# Mutating a minibinder against an Actinomyces recombinase

The target was a resolvase/invertase-type recombinase catalytic domain-containing protein from Actinomyces.

Target sequence: MPRTTPTKPAIEDGVIIYTHGQHPAEITQQNAALRRYCQAAGLEVVTEFHDLGQRTNGLDMALRAAEDSCVRYLLTTTWPPTALDAEDALSVSEILDHYHTRLVTVDSQPPQEQPDGSTDDGRRQS

Starting binder sequence: MFDDFDEWDELFDTMTNIFLNILRQDPEDALEYFEALREYFGEDNFRYFLERLAERFEEFFRRLLR

Predicted starting complex, target first:
Amino acid sequence: MPRTTPTKPAIEDGVIIYTHGQHPAEITQQNAALRRYCQAAGLEVVTEFHDLGQRTNGLDMALRAAEDSCVRYLLTTTWPPTALDAEDALSVSEILDHYHTRLVTVDSQPPQEQPDGSTDDGRRQS
Amino acid sequence: MFDDFDEWDELFDTMTNIFLNILRQDPEDALEYFEALREYFGEDNFRYFLERLAERFEEFFRRLLR
Repeated sequence: MPRTTPTKPAIEDGVIIYTHGQHPAEITQQNAALRRYCQAAGLEVVTEFHDLGQRTNGLDMALRAAEDSCVRYLLTTTWPPTALDAEDALSVSEILDHYHTRLVTVDSQPPQEQPDGSTDDGRRQS
Repeated sequence: MFDDFDEWDELFDTMTNIFLNILRQDPEDALEYFEALREYFGEDNFRYFLERLAERFEEFFRRLLR
């Protein structure tokens, strides 16, 4: 009988939510957007971490949680947080890759605005 | 769109959960978040947030003393 299995085994794929911003309202809005995305995508939120301003303790805890639990994704809205320069952001991405945790930005907006000072012609059109 | 008490309750529940998570991460971060909340929402709304937070602590301790 019903051996057709349109089942999606996303049940074992957990996610960690990470939000960061300069004001509590930003963190609240990011949290709401990420929770909405998880609900729509059928993802289960394992835990959440947050950083205000220049703090990175939430991110450190998220990395530890990814190491300790086999979460599939680390979800955030923008990357990287303002507290991380490009070298640190790459290091975090490499650490997550070693834990088999994929960093995903949900709020599909361009994570970086226009580069300033490096190139001022429109050669970067994507 | 703050319509009813339900929307207020959801907002303050969300903010309370975020604060408690930050407190678990690092108390210094929680203090900065506290000050940012007071500045952003003003004294009356901040007091309401503190009352909701106190309710959560009372419930937590009641469960421990069970």

All structures and binding outcomes here were predicted computationally, and none was measured in an experiment.

## 1. Tyr40Glu/Glu58Pro

In the binder's second helix, Tyr40 rested on target Ala25, while Glu58 in the fourth helix had no lasting target contact. Predicted binding improved, and this variant became the baseline. Glu40 still packed on Ala25 and added a hydrogen bond to its backbone. A carboxylate suits the exposed amides near the start of a helix, which may explain the gain, although a contribution from the noncontacting Pro58 could not be excluded.

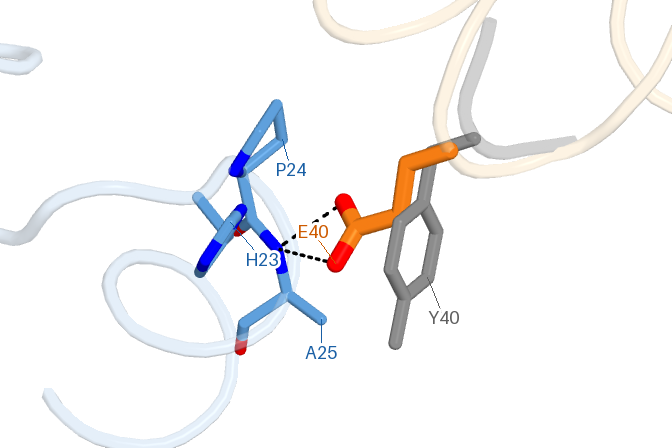
Tyr40Glu beside target His23, Pro24 and Ala25, with the old side chain gray, the new one orange and target residues blue. Here and below, any dashes link polar atoms that lie close in one sampled model; some don't hold up in repeat predictions, and the text doesn't count them.

## 2. Thr14Glu/Ile18Val

In the binder's first helix, Thr14 touched target Thr28, and Ile18 packed against target Ile27, Thr28, Asn31 and His50. The variant was predicted to bind far worse and was dropped. No reliable pose emerged, leaving it unclear whether either mutation or their combination was responsible.

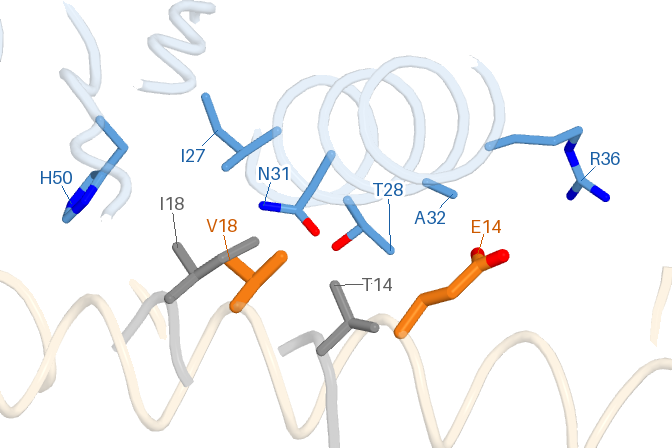
Ile18Val and Thr14Glu near target Ile27, Thr28, Asn31 and His50.

## 3. Met15Tyr/Glu40Asp

Binder Met15 only grazed target Thr28, while Glu40 held the backbone of target Ala25. Predicted binding fell sharply, and the baseline stood. The model could not place the binder with confidence. Aspartate may have been too short to reach Ala25, or tyrosine too bulky at position 15.

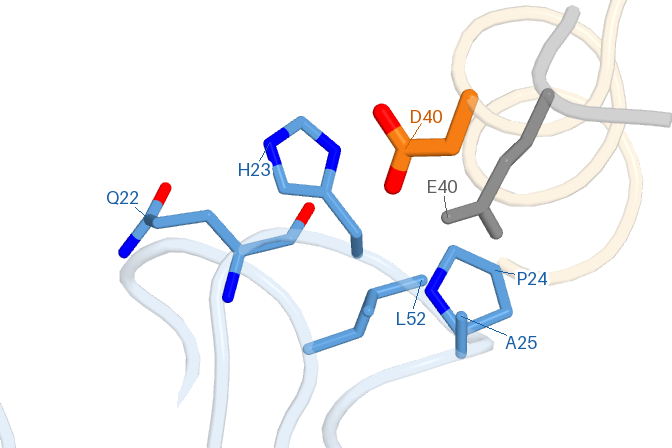
Glu40Asp near target His23, Pro24 and Ala25.

## 4. Asp29Arg/Glu32Ile

Both acidic residues, in the binder's second helix, formed salt bridges with target Arg55. Asp29 also hydrogen-bonded to target Asn57 and lay near the like charge of target Asp51. This variant was predicted to bind much worse and was set aside. Its pose was uncertain, but removing both partners of Arg55 while placing a positive charge beside it was a plausible cause.

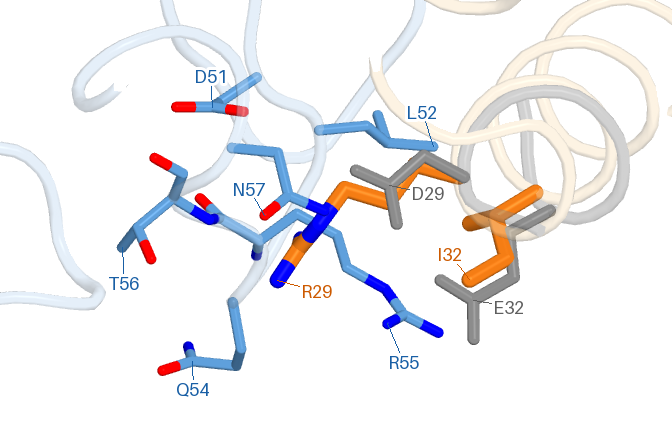
Asp29Arg and Glu32Ile, laid onto the earlier pose, near target Asp51, Arg55 and Asn57.

## 5. Thr14Glu/Tyr33Phe

Binder Thr14 lay against target Thr28, and Tyr33 against target Pro24 and Leu52. The pair improved predicted binding and was carried forward. Glu14 kept the Thr28 contact and Phe33 kept Pro24, though the Leu52 contact and binder Leu37's packing on Pro24 lapsed. The contacts did not explain the gain; perhaps this nonpolar patch preferred a ring without a hydroxyl. Glu14 was evidently tolerable here, despite variant 2.

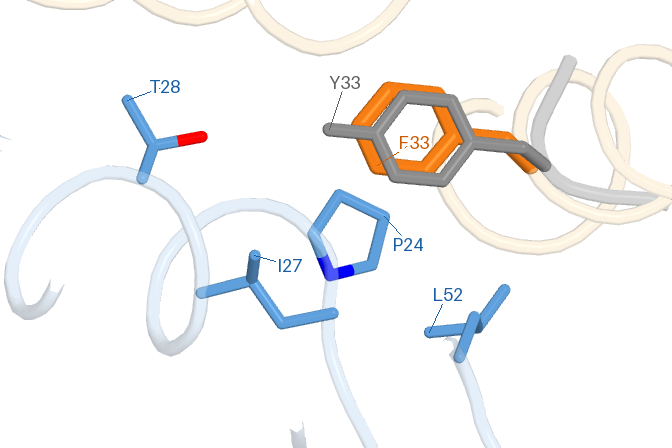
Tyr33Phe among target Pro24, Ile27, Thr28 and Leu52.

## 6. Asp29Gln/Phe33Val

Binder Asp29 engaged target Arg55 and Asn57, and Phe33 covered target Pro24. Predicted binding was reduced, so neither mutation was kept. The pose shifted: Gln29 moved onto Pro24, and Val33 merely brushed Pro24 and target Thr28. Binder Asp26 gained a salt bridge to Arg55, but binder Asn21 lost target His50. Valine may have been too small to hold the ring's place.

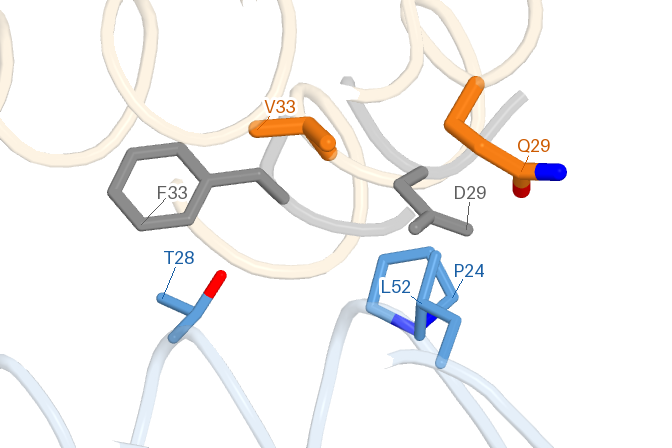
Asp29Gln and Phe33Val near target Pro24, Thr28 and Leu52, with the old binder laid onto the new pose.

## 7. Asp3Met/Leu37Val

Asp3, in the binder's opening loop, had no steady target contact, and Leu37 scarcely reached target Pro24. The variant was predicted to bind better and became the baseline. Val37 packed on Pro24, Met3 stayed clear of the target, and binder Met15 lost its packing on target Thr28. The compact valine may have fitted the proline more closely, though its effect was not isolated.

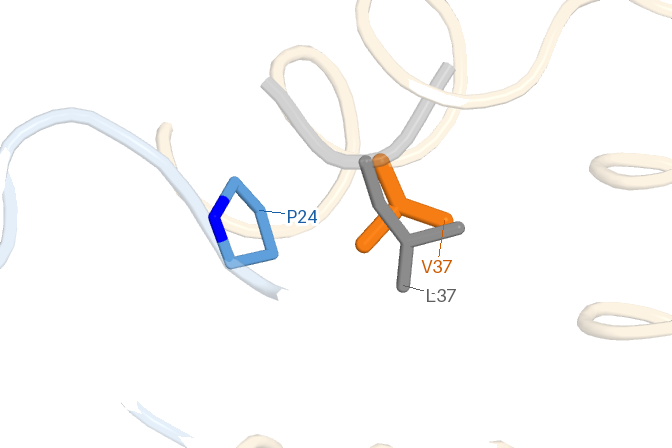
Leu37Val beside target Pro24, with the old binder laid onto the new pose.

## 8. Ile18Leu/Asp29Asn

Binder Ile18 packed on target Thr28, Asn31 and His50, while Asp29 bonded to target Arg55 and Asn57. Predicted binding was greatly reduced, and the baseline was retained. Leu18 reached target Ile27 but left His50, and Asn29 gave up both bonds for a faint touch on His50. Binder Asn21 also lost His50. New contacts elsewhere did not compensate, suggesting that the grip on this histidine mattered.

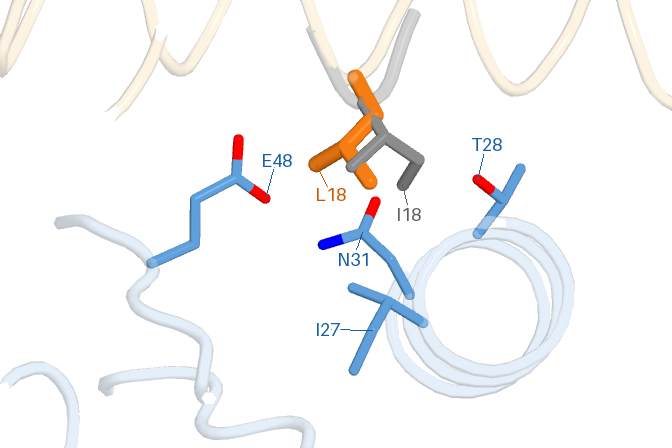
Ile18Leu near target Ile27, Thr28, Asn31 and Glu48, with the old binder laid onto the new pose.

## 9. Met15Leu/Phe33Leu

In the current baseline, binder Met15 and Phe33 both packed on target Pro24, and Phe33 also reached target Leu52. The double mutant was predicted to bind far worse and was discarded. It had no dependable pose. Leucine preserved nonpolar character, so altered shape was the likelier problem, at either site.

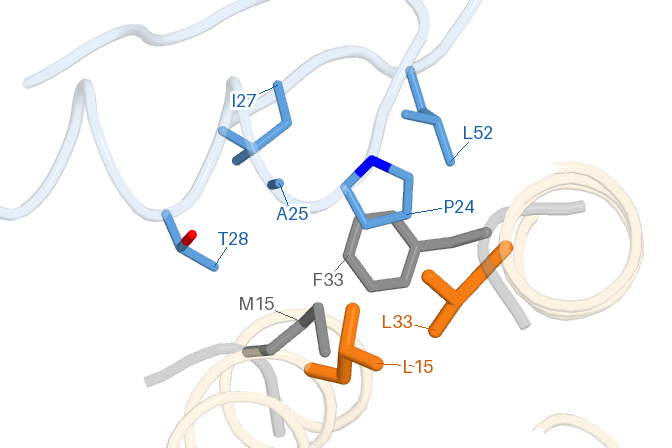
Phe33Leu and Met15Leu near target Pro24, Thr28 and Leu52.

## 10. Phe33Trp/Glu51Arg

Binder Phe33 spanned target Pro24 and Leu52; Glu51, in the third helix, had no regular target partner. Predicted binding declined, leaving the baseline in place. Trp33 added target Ile27 to its contacts, and Arg51 made none. However, binder Gln25 lost its hydrogen bond to the backbone of target His50, and binder Asp26 stopped packing on target Asn57. The larger ring may have pushed these neighbors out of position.

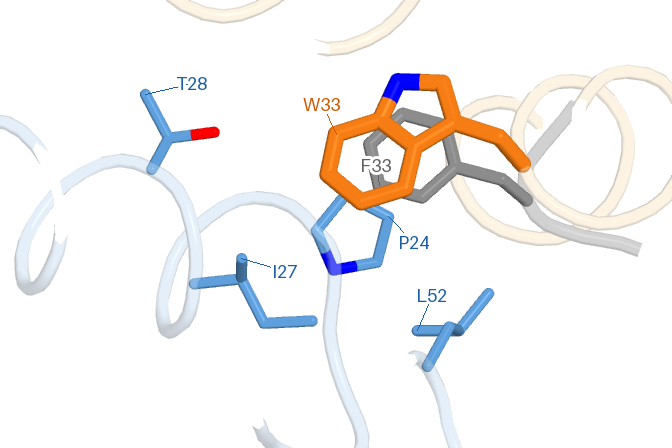
Phe33Trp among target Pro24, Ile27 and Leu52.

## 11. Leu11Tyr/Phe33His

Leu11, in the binder's first helix, rested on target Thr28, and Phe33 on target Pro24 and Leu52. A steep loss of predicted binding followed, and the variant was dropped. With no trustworthy pose, the cause remained open: histidine may have been too polar for the patch, or tyrosine too large beside Thr28.

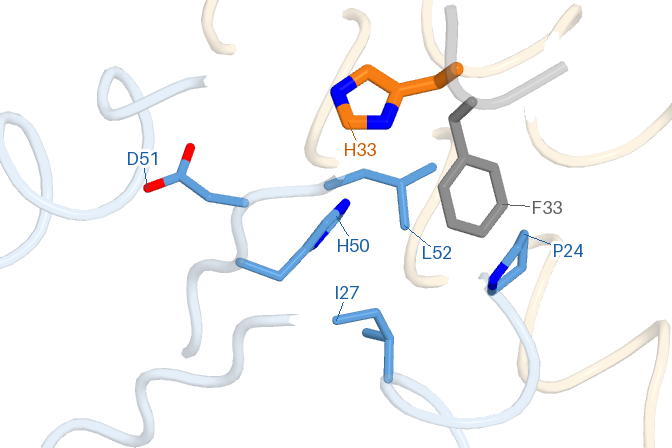
Phe33His near target Pro24, Ile27 and Leu52.

## 12. Ile18Val/Leu20Ile

Binder Ile18 contacted target Thr28, Asn31 and His50, whereas Leu20 had no persistent target contact. Predicted binding improved, making this the new baseline. Val18 kept Thr28 and His50 but released Asn31, and Ile20 remained outside the interface. The contacts offered no clear reason for the gain. Both mutations of variant 2 were now present in a favored design, so their effect apparently depended on the surrounding sequence.

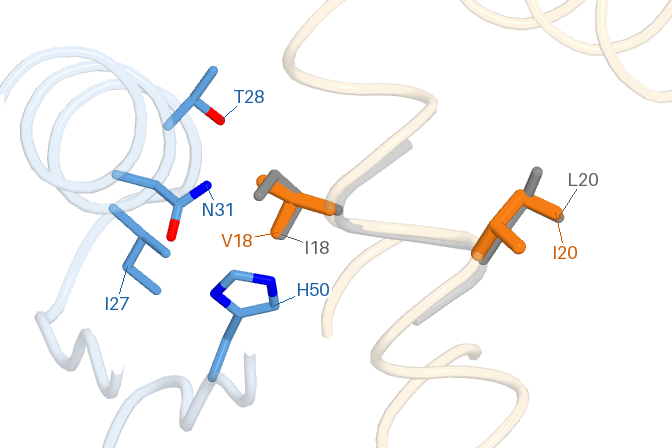
Ile18Val and Leu20Ile, with target Ile27, Thr28, Asn31 and His50.

## 13. Asp4Ser/Asp13Glu

Neither Asp4, in the binder's opening loop, nor Asp13, in its first helix, steadily touched the target. The variant was predicted to bind worse and was not kept. The new residues made no contacts either, yet packing on target His50, Leu52 and Asn57 diminished. Any effect was presumably indirect.

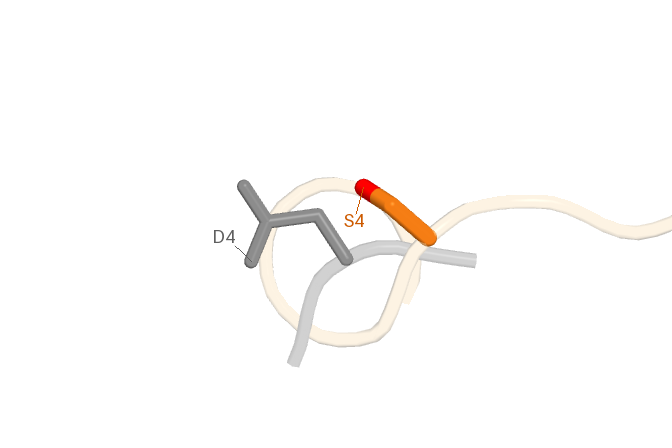
Asp4Ser, with no target residue close enough to be drawn.

## 14. Asp6Ala/Leu64Ile

Asp6 and Leu64 lay outside the interface, in the binder's first and fourth helices. Predicted binding was essentially unchanged, and the baseline stayed. Neither replacement engaged the target, consistent with the neutral result.

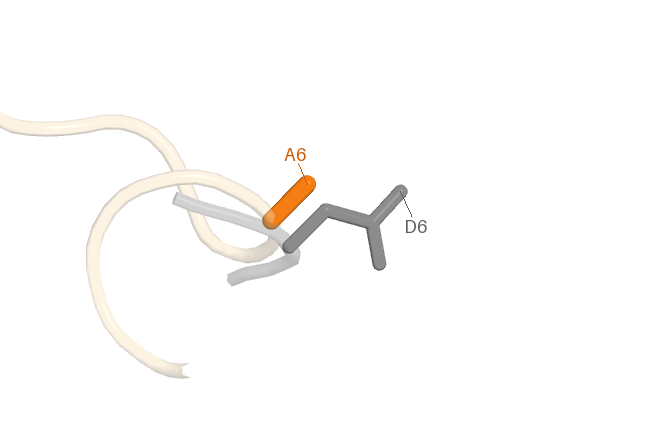
Asp6Ala, with no target residue near enough to show.

## 15. Asp6Ala/Asn17Asp

Like Asp6, Asn17 sat in the binder's first helix without a stable target contact. This pair left predicted binding about the same and was not adopted. Ala6 and Asp17 found no target partners, so moving the negative charge seemed to matter little.

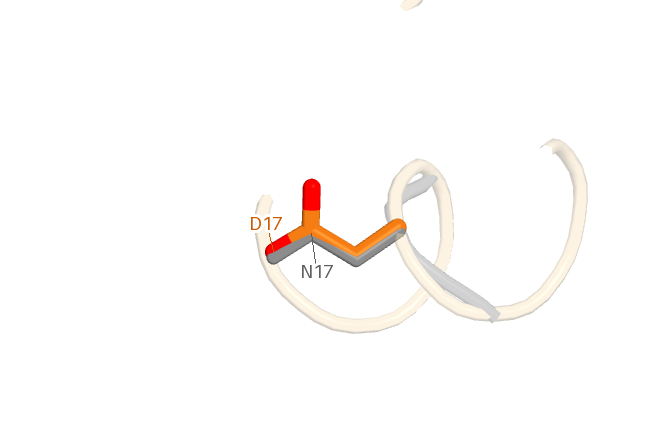
Asn17Asp, with the old binder laid onto the new pose and no target residue close enough to be drawn.

## 16. Ile22Trp/Phe33Met

Ile22, late in the binder's first helix, packed on target His50, and Phe33 on target Pro24 and Leu52. The variant was predicted to bind much worse and was rejected. Trp22 spread across target Ile27, His50, Asp51 and Leu52, while Met33 retained only Pro24. Binder Asn21 and Asp26 lost packing on target His50 and Asn57, respectively. The tryptophan may have crowded the site, with methionine a poor substitute for the ring.

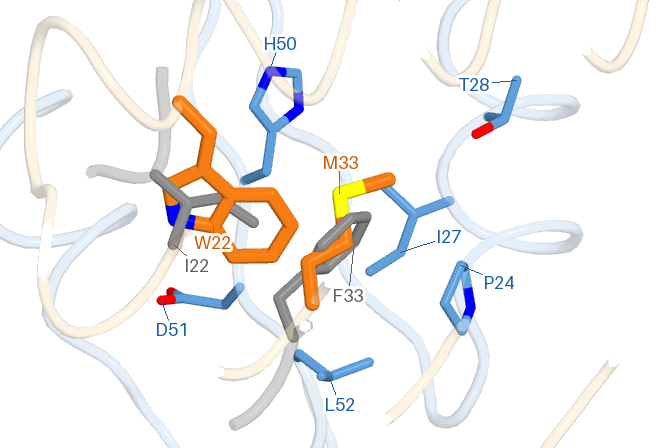
Ile22Trp and Phe33Met among target Pro24, Ile27, His50, Asp51 and Leu52.

## 17. Gln25His/Asp29Leu

Binder Gln25 packed on target Phe49 and Met61 and hydrogen-bonded to the backbone of target His50. Asp29 bonded to target Arg55 and Asn57, close to target Asp51. Predicted binding was roughly unchanged, and the baseline remained. His25 kept the packing and Leu29 lay against Arg55, but their predecessors' polar bonds were gone. Those bonds were thus dispensable here, perhaps because relief of the repulsion from Asp51 offset their loss.

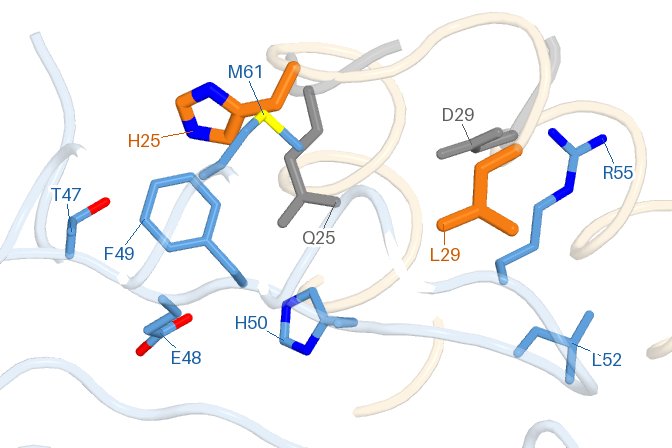
Gln25His and Asp29Leu near target Phe49, His50, Arg55 and Met61, with the old binder laid onto the new pose.

## 18. Val18Ala/Gln25Glu

Binder Val18 touched target Thr28 and His50, and Gln25 touched target Phe49, Met61 and the His50 backbone. Predicted binding dropped steeply, and the pair was discarded. No convincing pose was found. Alanine may have left a gap, while glutamate would have brought a charge against nonpolar side chains on an already acidic strand.

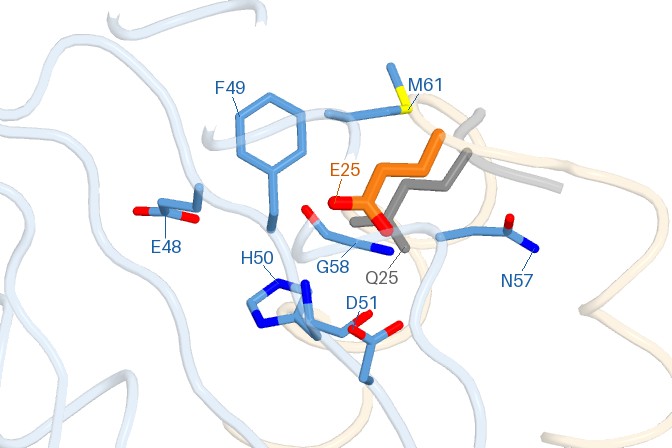
Gln25Glu, laid onto the earlier pose, near target Glu48, Phe49, His50, Asp51 and Met61.

## 19. Glu32Gln/Phe41Tyr

In the binder's second helix, Glu32 formed a salt bridge with target Arg55, and Phe41 packed on target Ala25. The variant was predicted to bind worse and was not retained. Gln32 held Arg55 through a neutral hydrogen bond, Tyr41 hardly touched Ala25, and binder Glu40 lost Ala25 altogether. Either the lost charge pairing or the loosened helix end could account for the decline.

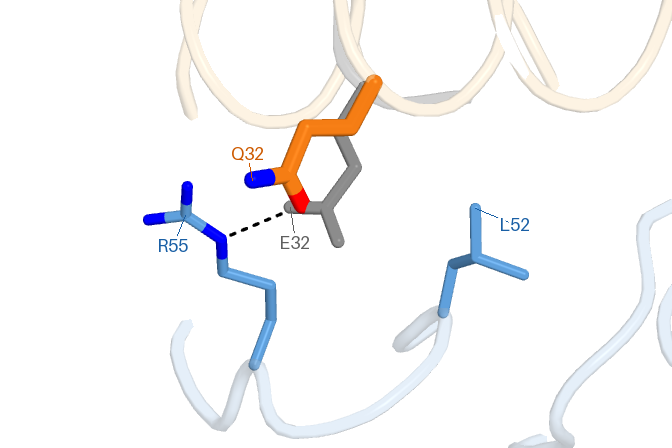
Glu32Gln beside target Leu52 and Arg55.

## The final design

Variant 12 was the best overall, with a confidently modelled interface and far better predicted binding than the start. It carried Asp3Met, Thr14Glu, Ile18Val, Leu20Ile, Tyr33Phe, Leu37Val, Tyr40Glu and Glu58Pro.

Final binder sequence: MFMDFDEWDELFDEMTNVFINILRQDPEDALEFFEAVREEFGEDNFRYFLERLAERFPEFFRRLLR

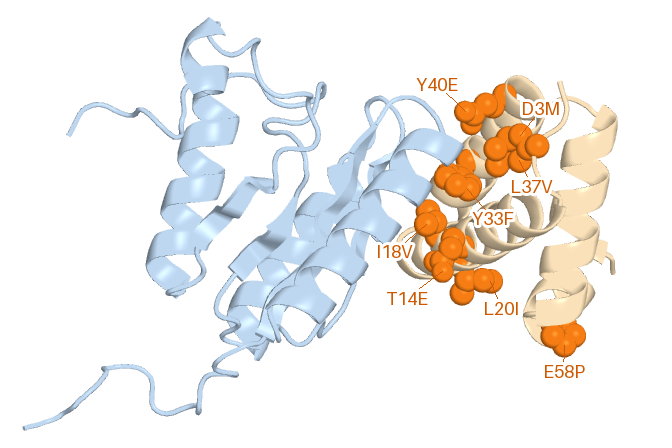
The final complex, with the target pale blue, the binder pale orange and side chains that differ from the start as orange spheres.

## What the predictions favored

Because mutations came in pairs, these preferences remained inferences. Around target Pro24 and Leu52, the predictions favored closely fitted nonpolar side chains: binder Phe33 and Ala36, with Met15 and Val37 also on the proline. Every variant that replaced Phe33, whether with a smaller, larger or more polar residue, was predicted to bind worse. At target Ala25, they favored Phe41 for packing and a glutamate at binder position 40, long enough to reach the backbone.

Target Thr28 and His50 suited moderately sized aliphatic residues, namely binder Leu11, Val18 and Ile22. Position 18 fared best with a β-branched side chain. Binder Asn21 supplied hydrogen bonds to target Glu48 and His50, and position 25 accepted glutamine or histidine against target Phe49 and Met61. Along the target's Arg55 and Asn57, the predictions favored acidic binder residues at 26, 29 and 32, although leucine at 29 was tolerated alongside His25.

The changes to avoid, on this evidence, were bulky aromatics at binder positions 11, 15 and 22, alanine at 18, a negative charge at 25, and a positive charge facing target Arg55. Extra contacts from a larger side chain did not improve predicted binding when established contacts were lost nearby.